The target was a nucleotidyl transferase of the AbiEii/AbiGii toxin family from Actinomycetes. The site examined here was mainly helical. It included nonpolar and aromatic target residues such as L14, L18, Y23, M27, V28 and Y76, together with charged ones such as E31, K32, R45, R47, D48 and D51.

Target sequence: MWPAPAEAVLPLLLGGTLRLLGYPDHMVLAEKIVTALERGEQNTRWRDFTDIAAIARSRVVSGADLQEAIGVVARYRQVELEPLGQLLSQMPAFAQRKWEVWRKKQRLEQSTPERFSDLLATCLDFVEPVLAGNADRLHWNFSSQAWEEPTSASAEGALNSSSSLIAGEKTSD

Starting binder, 71 residues: SSEFERALMAYYAHQSLLDAAEETGNPNPGEVDIETVVKHFLPYIEKQPPEERERAIRLFRETLEEVLRAQ

In silico complex, binder last:
């Protein structure tokens, strides 16, 4: 299901919490994951990885919604789905120096790990179960950092996350 | 499908504005050169047939204008 693009949380150039209109979390994630699959190990879109990790740190995500969104985006962009960890297995070795430069330039030292391998591992722990088809009945619980069976509270959180790309990130700004 | 595509174009517009601002070092998205923003959009549709790419670019430019007006 795809809500209208009325509000979104976008990565911020100002290093802060500026909210912009846009997508639900699972659609933002799908686009960044498909981009990572498309670009492979030479990918320099560091912000995509930091955004995936930031969502994993703070949001409840439906595995079914994310799996569906990934499929739809991949079809639109004609990108083959495959295990991301295998695809990017050498990326930490290639990426570390460029990650350090970009991280410093964006002033992200306080909110991101020094090692790209740590950032990638966080992304993969979140993303790989969905790509493998192992999360379609689960929800991501950011408090436990795991894909879990929904409870009444988790199910409500996932529903809020779908509409709260609009609401859950809202503050009266 | 048209709702889906509008949602994608809104995402691409916001993302391309941020990418263009980062490329030029300009923190103000509304001051970024439009053609630079379009340049950052093109990779999202590079595998589309030519006619679909042309339509997507038109839709992207329209969506980008709406996004900029809302800022």

The binder lay against the site with its first helix, and made further contacts through its second helix and the loop after it. All structures were modelled, and the effect of each edit was inferred from prediction rather than measured. Each round was built on and compared with the reference, the best design up to that point.

## Round 1: A10V and I45E

With A10V in the first helix and I45E in the second, predicted binding was reduced. Binder A10 had rested on target P5, whereas the valine only grazed target L18 and L21. E45 gained a hydrogen bond to target Y76, but the binder shifted and lost its contacts with target W2 and L10. A new hydrogen bond did not ensure a better interface, and the starting design remained the reference.

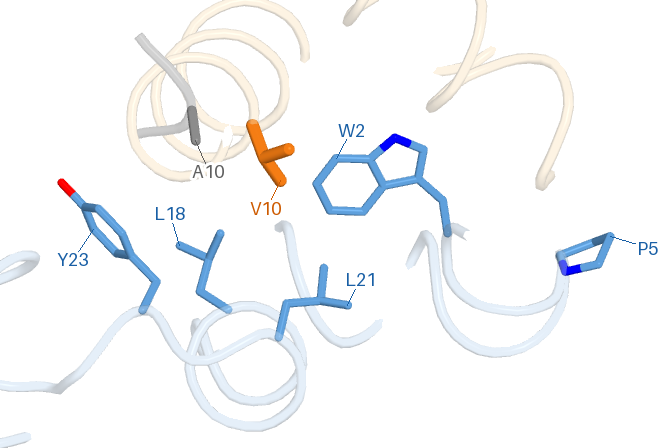
A10V near target P5, L18 and L21, with the old side chain gray, the new one orange and target residues blue. These views use one predicted model apiece and draw its polar contacts as dashes; some don't hold up in repeat predictions, and the text doesn't count them.

## Round 2: Y12L and H14L

The modelled interface deteriorated sharply with Y12L and H14L, both in the first helix. Binder Y12 had hydrogen-bonded to target E31, and H14 had lain against target L10 and L20. Leucine has neither a ring nor a polar group to offer, which may have mattered, but no reliable binding mode emerged to show which edit was responsible.

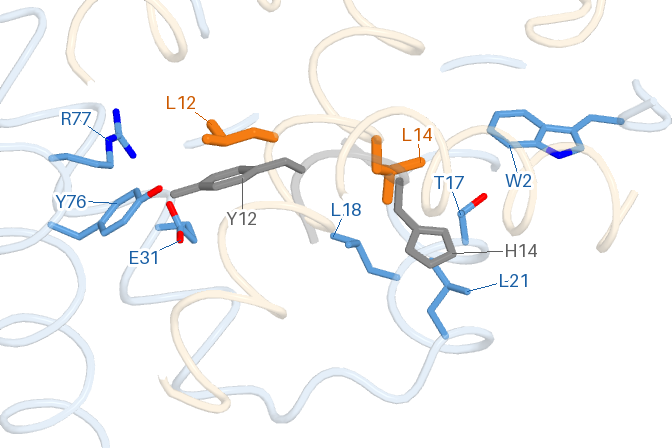
Y12L and H14L with target L18, L21, E31 and Y76.

## Round 3: L8Y and L18K

The first-helix edits L8Y and L18K were computed to be strongly unfavorable. Binder L8 had nestled against target M27, E31 and Y76; the bulkier tyrosine kept M27 but exchanged the others for V73. At binder position 18, lysine lost the leucine's contact with target L13 and found no lasting partner. Either edit could have displaced the helix.

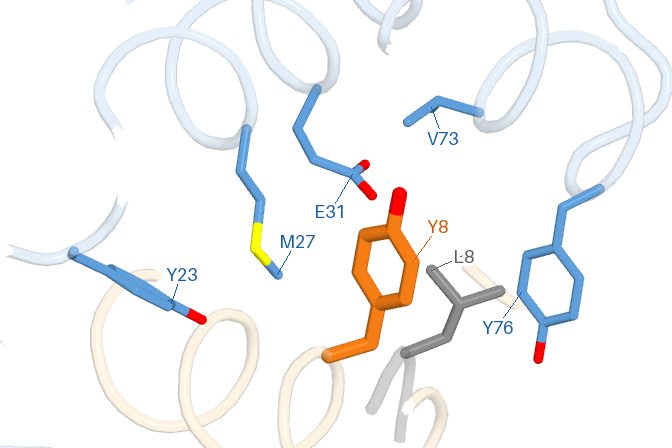
L8Y with target M27, E31, V73 and Y76.

## Round 4: Y11K and Q48V

A design carrying Y11K and the loop edit Q48V was predicted to bind much worse. Binder Y11 had packed against target Y23, V28 and E31 and hydrogen-bonded to K32, while Q48 had bonded to the backbone of target Y76. The model could not place the variant reliably. Plausibly, lysine could not replace the broad ring, and valine's side chain could form no hydrogen bond.

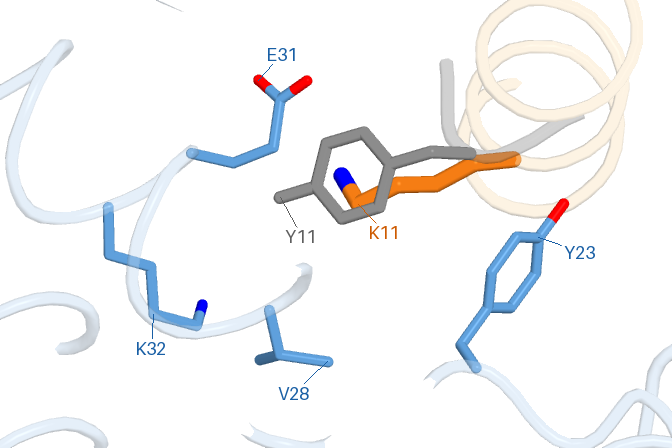
Y11K with target Y23, V28, E31 and K32.

## Round 5: Y11F and Q15H

Y11F and Q15H, a helical turn apart, greatly reduced predicted binding. Histidine preserved the glutamine's hydrogen bond to target K32. Phenylalanine still lay against target V28 and E31, but lacked the tyrosine's contacts with Y23 and K32. This suggested a role for the tyrosine hydroxyl, although its effect was not isolated. The reference was still the starting design.

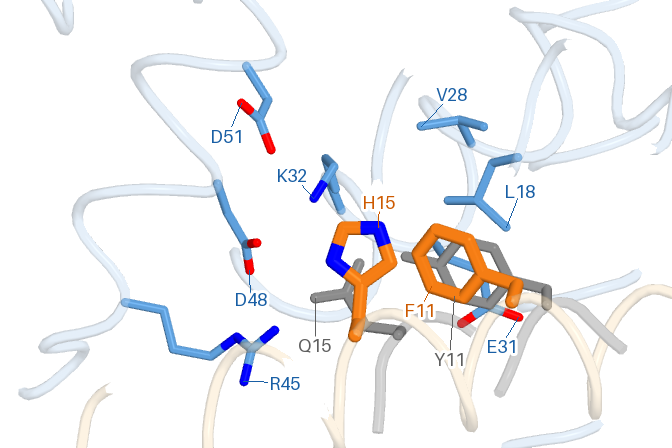
Y11F and Q15H with target V28, E31 and K32.

## Round 6: L8K and H14Y

Predicted binding improved with L8K and H14Y. At binder position 14, tyrosine kept the histidine's contact with target L10, traded L20 for P11 and L18, and hydrogen-bonded to the P11 backbone. K8 left the leucine's partners and lay against target Y23, which binder F4 also reached as the helix moved. A larger ring probably suited the leucine-rich surface, though either edit may have contributed. Both were carried forward in the new reference.

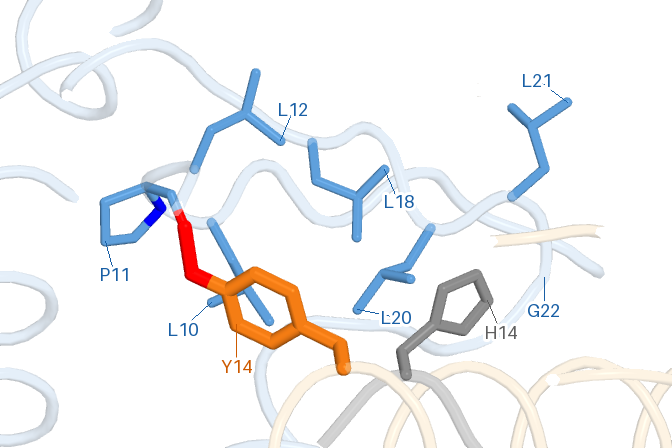
H14Y with target L10, P11, L18 and L20.

## Round 7: A10L and E22R

The first-helix pair A10L and E22R proved highly unfavorable in the model. Binder position 10 only brushed target L20 with either side chain. E22, however, had formed a salt bridge with target R47 and a hydrogen bond to W102. Arginine lost both and put a positive charge beside R47, making repulsion the likelier explanation. Both edits were discarded.

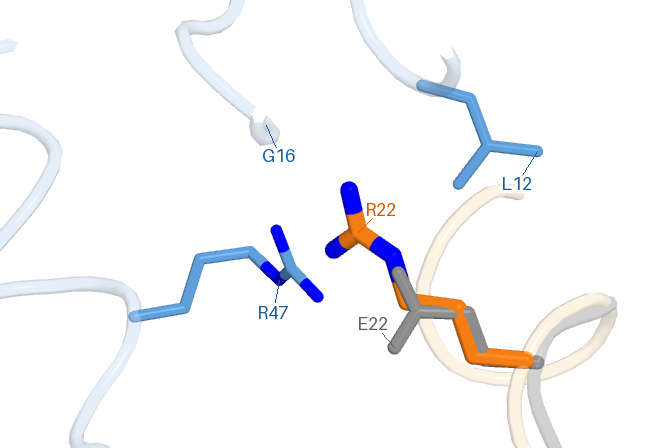
E22R near target R47, with the old binder overlaid on the new pose.

## Round 8: K8M and Q15E

The modelled interface improved when K8M was combined with Q15E. Binder Q15 had hydrogen-bonded to target K32 and R45; glutamate formed salt bridges with both and with R47, while its backbone also bonded to R47. These attractions apparently outweighed the nearby negative charges of target D48 and D51. Methionine, flexible like lysine but uncharged, kept target Y23 and added Y76. The credit could not be divided, and both edits entered the reference.

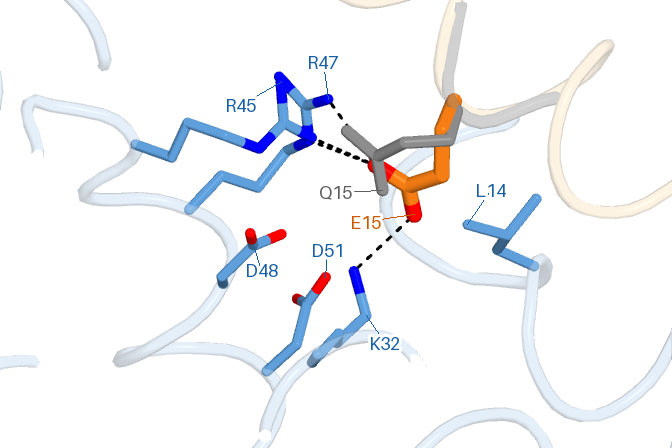
Q15E with target K32, R45, R47, D48 and D51.

## Round 9: Y44F and A70M

Predicted binding was essentially unchanged by Y44F in the second helix and A70M near the C-terminus. Phenylalanine lay against target R77 as tyrosine had, suggesting that this hydroxyl was dispensable. M70 made only a glancing contact with target T17, where alanine had made none. The reference was retained.

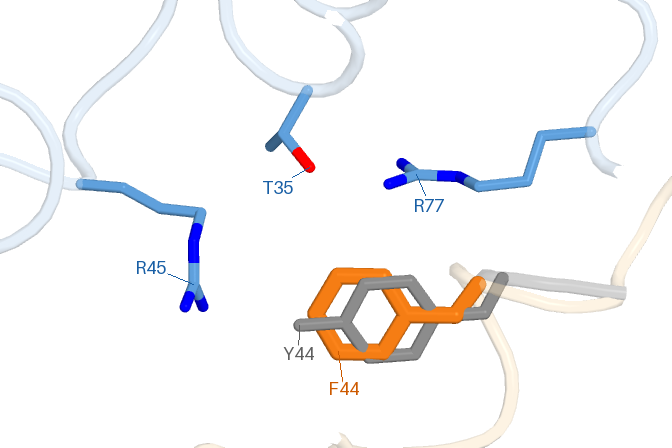
Y44F with target T35, R45 and R77.

## Round 10: A7N and A70V

A7N in the first helix, paired with A70V, made no clear difference to predicted binding. Asparagine kept the alanine's contact with target Y23, and binder position 70 stayed clear of the target. The binder shifted and gained hydrogen bonds to target Y76 and K32, but with no net benefit, so neither edit was kept.

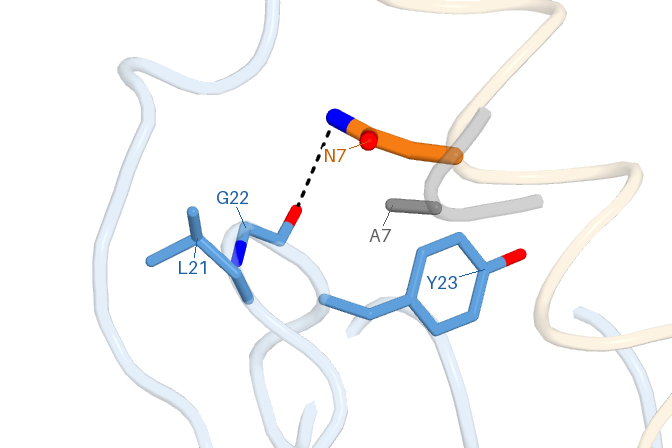
A7N with target L21, G22 and Y23.

## Round 11: Y11R and L17F

Y11R and L17F caused a large fall in predicted binding. Binder position 17 had no lasting target contact before or after. R11 formed a salt bridge with target E31, but sat near the positive K32 and gave up the tyrosine's packing on L18, Y23 and V28. The salt bridge was probably poor compensation for uncovering that surface.

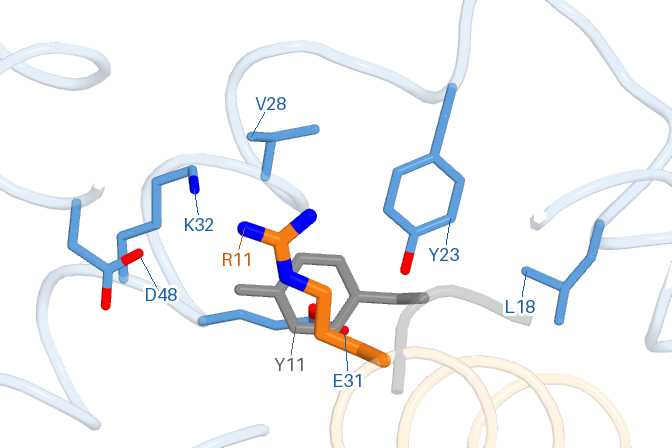
Y11R with target L18, Y23, V28, E31 and K32.

## Round 12: Y44L and A70V

The variant with Y44L and A70V was predicted to bind worse. Leucine only skimmed target Y76 and R77, whereas tyrosine had packed against R77, and binder M8 lost target Y76. A70V again made no contact and had been tolerated in round 10, which pointed to position 44. A flat ring probably suited the arginine better than a branched chain did.

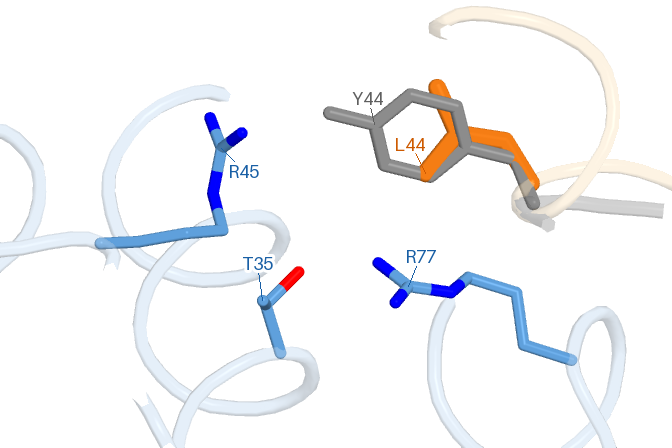
Y44L with target T35, R45 and R77.

## Round 13: E15Y and D19E

With E15Y and D19E, the modelled interface deteriorated markedly. Binder E15 had paired with target K32, R45 and R47, and D19 with R45 and R47. Tyrosine scarcely reached K32, and E19 held no steady contact despite keeping its charge. Loss of this salt-bridge network probably explained the result, although the longer side chain at position 19 was not tested alone.

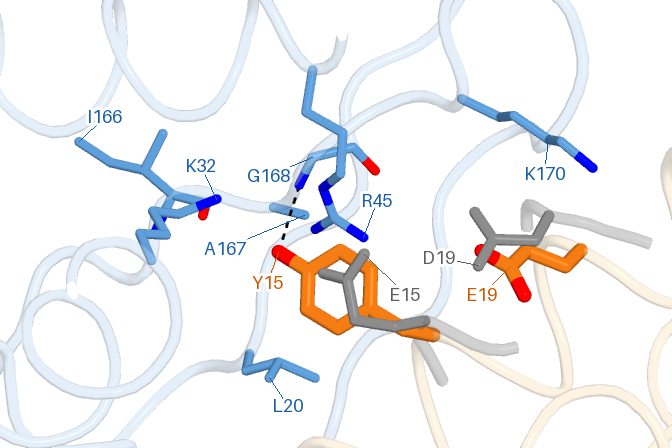
E15Y and D19E with target K32 and R45.

## Round 14: L18W and E22H

Predicted binding dropped steeply with L18W and E22H. Tryptophan kept the leucine's contact with target R47 and added P5, but histidine lost the glutamate's bonds to R47 and W102. In the shifted complex, binder D19 also lost its salt bridge to R47. Added bulk, lost charge or both may have disturbed the arrangement around this arginine.

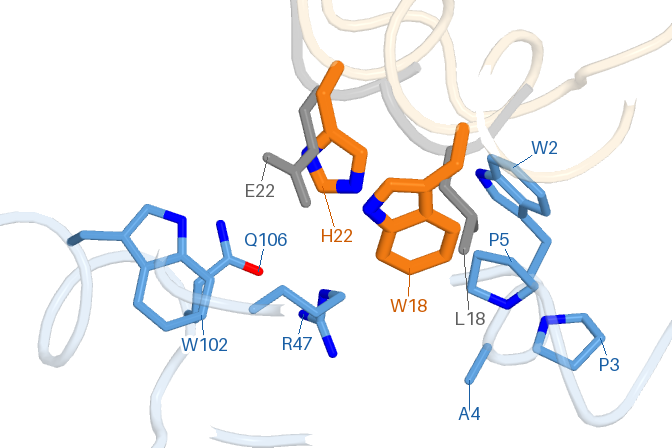
L18W and E22H with target P5, R47 and W102.

## Round 15: E22A and Y44W

E22A together with Y44W was computed to be unfavorable. Tryptophan still lay against target R77, consistent with the preference for a ring there. Alanine could not reproduce the glutamate's bonds to target R47 and W102, and binder L18 also lost R47. The contacts implicated position 22, without clearing the larger ring.

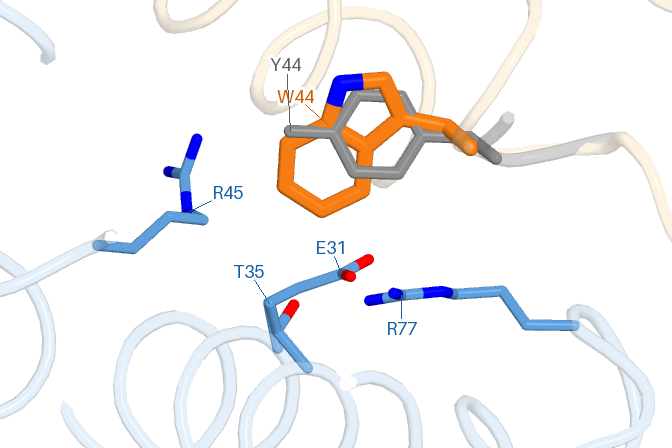
Y44W with target E31, T35, R45 and R77.

## Round 16: A7D and R69M

A7D and the third-helix edit R69M left the design predicted to bind far worse. Binder position 69 had no steady target contact in either form, while aspartate nearly lost the alanine's contact with target Y23. Since the similarly sized asparagine had been tolerated, the negative charge may have been at fault, but the contacts did not fully explain so large a decline.

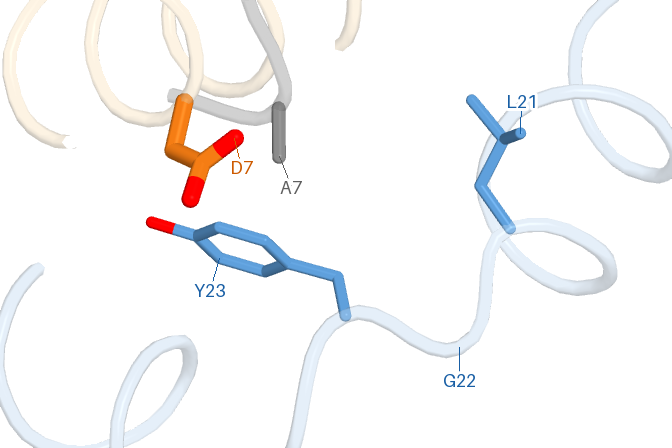
A7D with target L21, G22 and Y23.

## Round 17: E15F and E22D

Combining E15F with E22D substantially reduced predicted binding. Phenylalanine packed against target V28 and E31 in place of the glutamate's salt bridges, and binder A7 and Y11 lost target Y23. D22 kept its charge but bonded to neither target R47 nor W102, perhaps because it was too short or because the helix had moved. Neither edit was adopted.

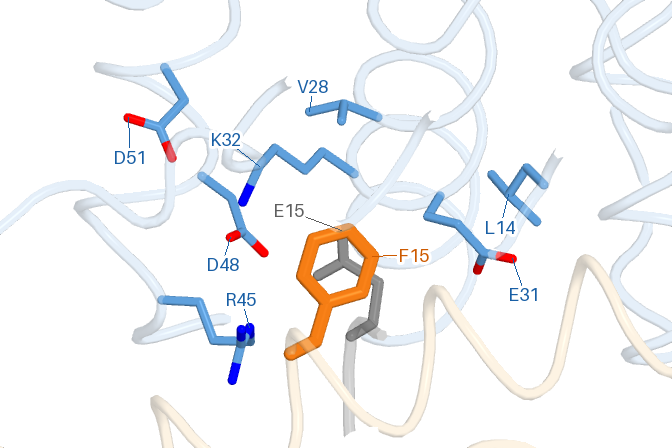
E15F with target V28, E31, K32 and R45.

## What the predictions favored

The best design was the reference from round 8, which differed from the start by L8M, H14Y and Q15E. It was predicted to bind better than the starting design, and its interface was modelled with confidence.

Final binder: SSEFERAMMAYYAYESLLDAAEETGNPNPGEVDIETVVKHFLPYIEKQPPEERERAIRLFRETLEEVLRAQ

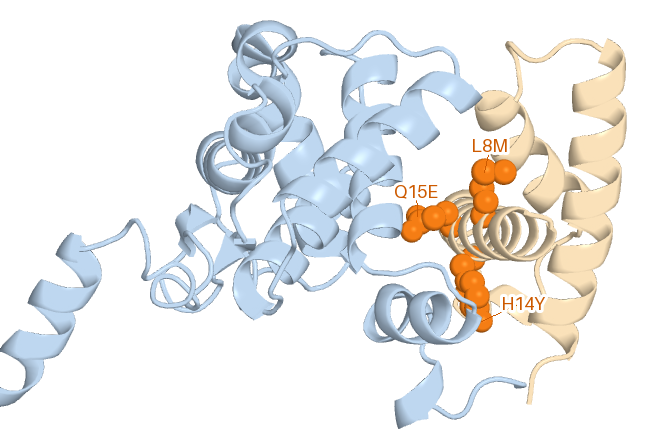
The final complex, with the target pale blue, the binder pale orange and the changed side chains as orange spheres.

The predictions favored a first helix with an acidic stretch facing the target's positive charges. Binder E15 paired with target K32, R45 and R47, D19 with R45 and R47, and E22 with R47 while also bonding to W102. Earlier in the helix, they favored aromatic and nonpolar residues: binder Y11 over target L18, Y23, V28 and E31, Y14 against L14, T17 and L18, and a flexible M8 against Y23 and Y76. Binder F4 covered target M27 and V72, and Y12 hydrogen-bonded to target E31.

Outside this helix, tyrosine or phenylalanine at binder position 44 suited target R77, and binder K47 and Q48 bonded to the backbone of target Q78 and Y76. Position 70 appeared to matter little.

Because edits came in pairs, the cautions for individual positions remained inferences. The predictions argued against replacing binder Y11, putting aspartate at position 7 or leucine at 44, and removing the negative charge at 15 or 22. Even designs that kept the charge but changed side-chain length at 19 or 22 fared poorly in the model.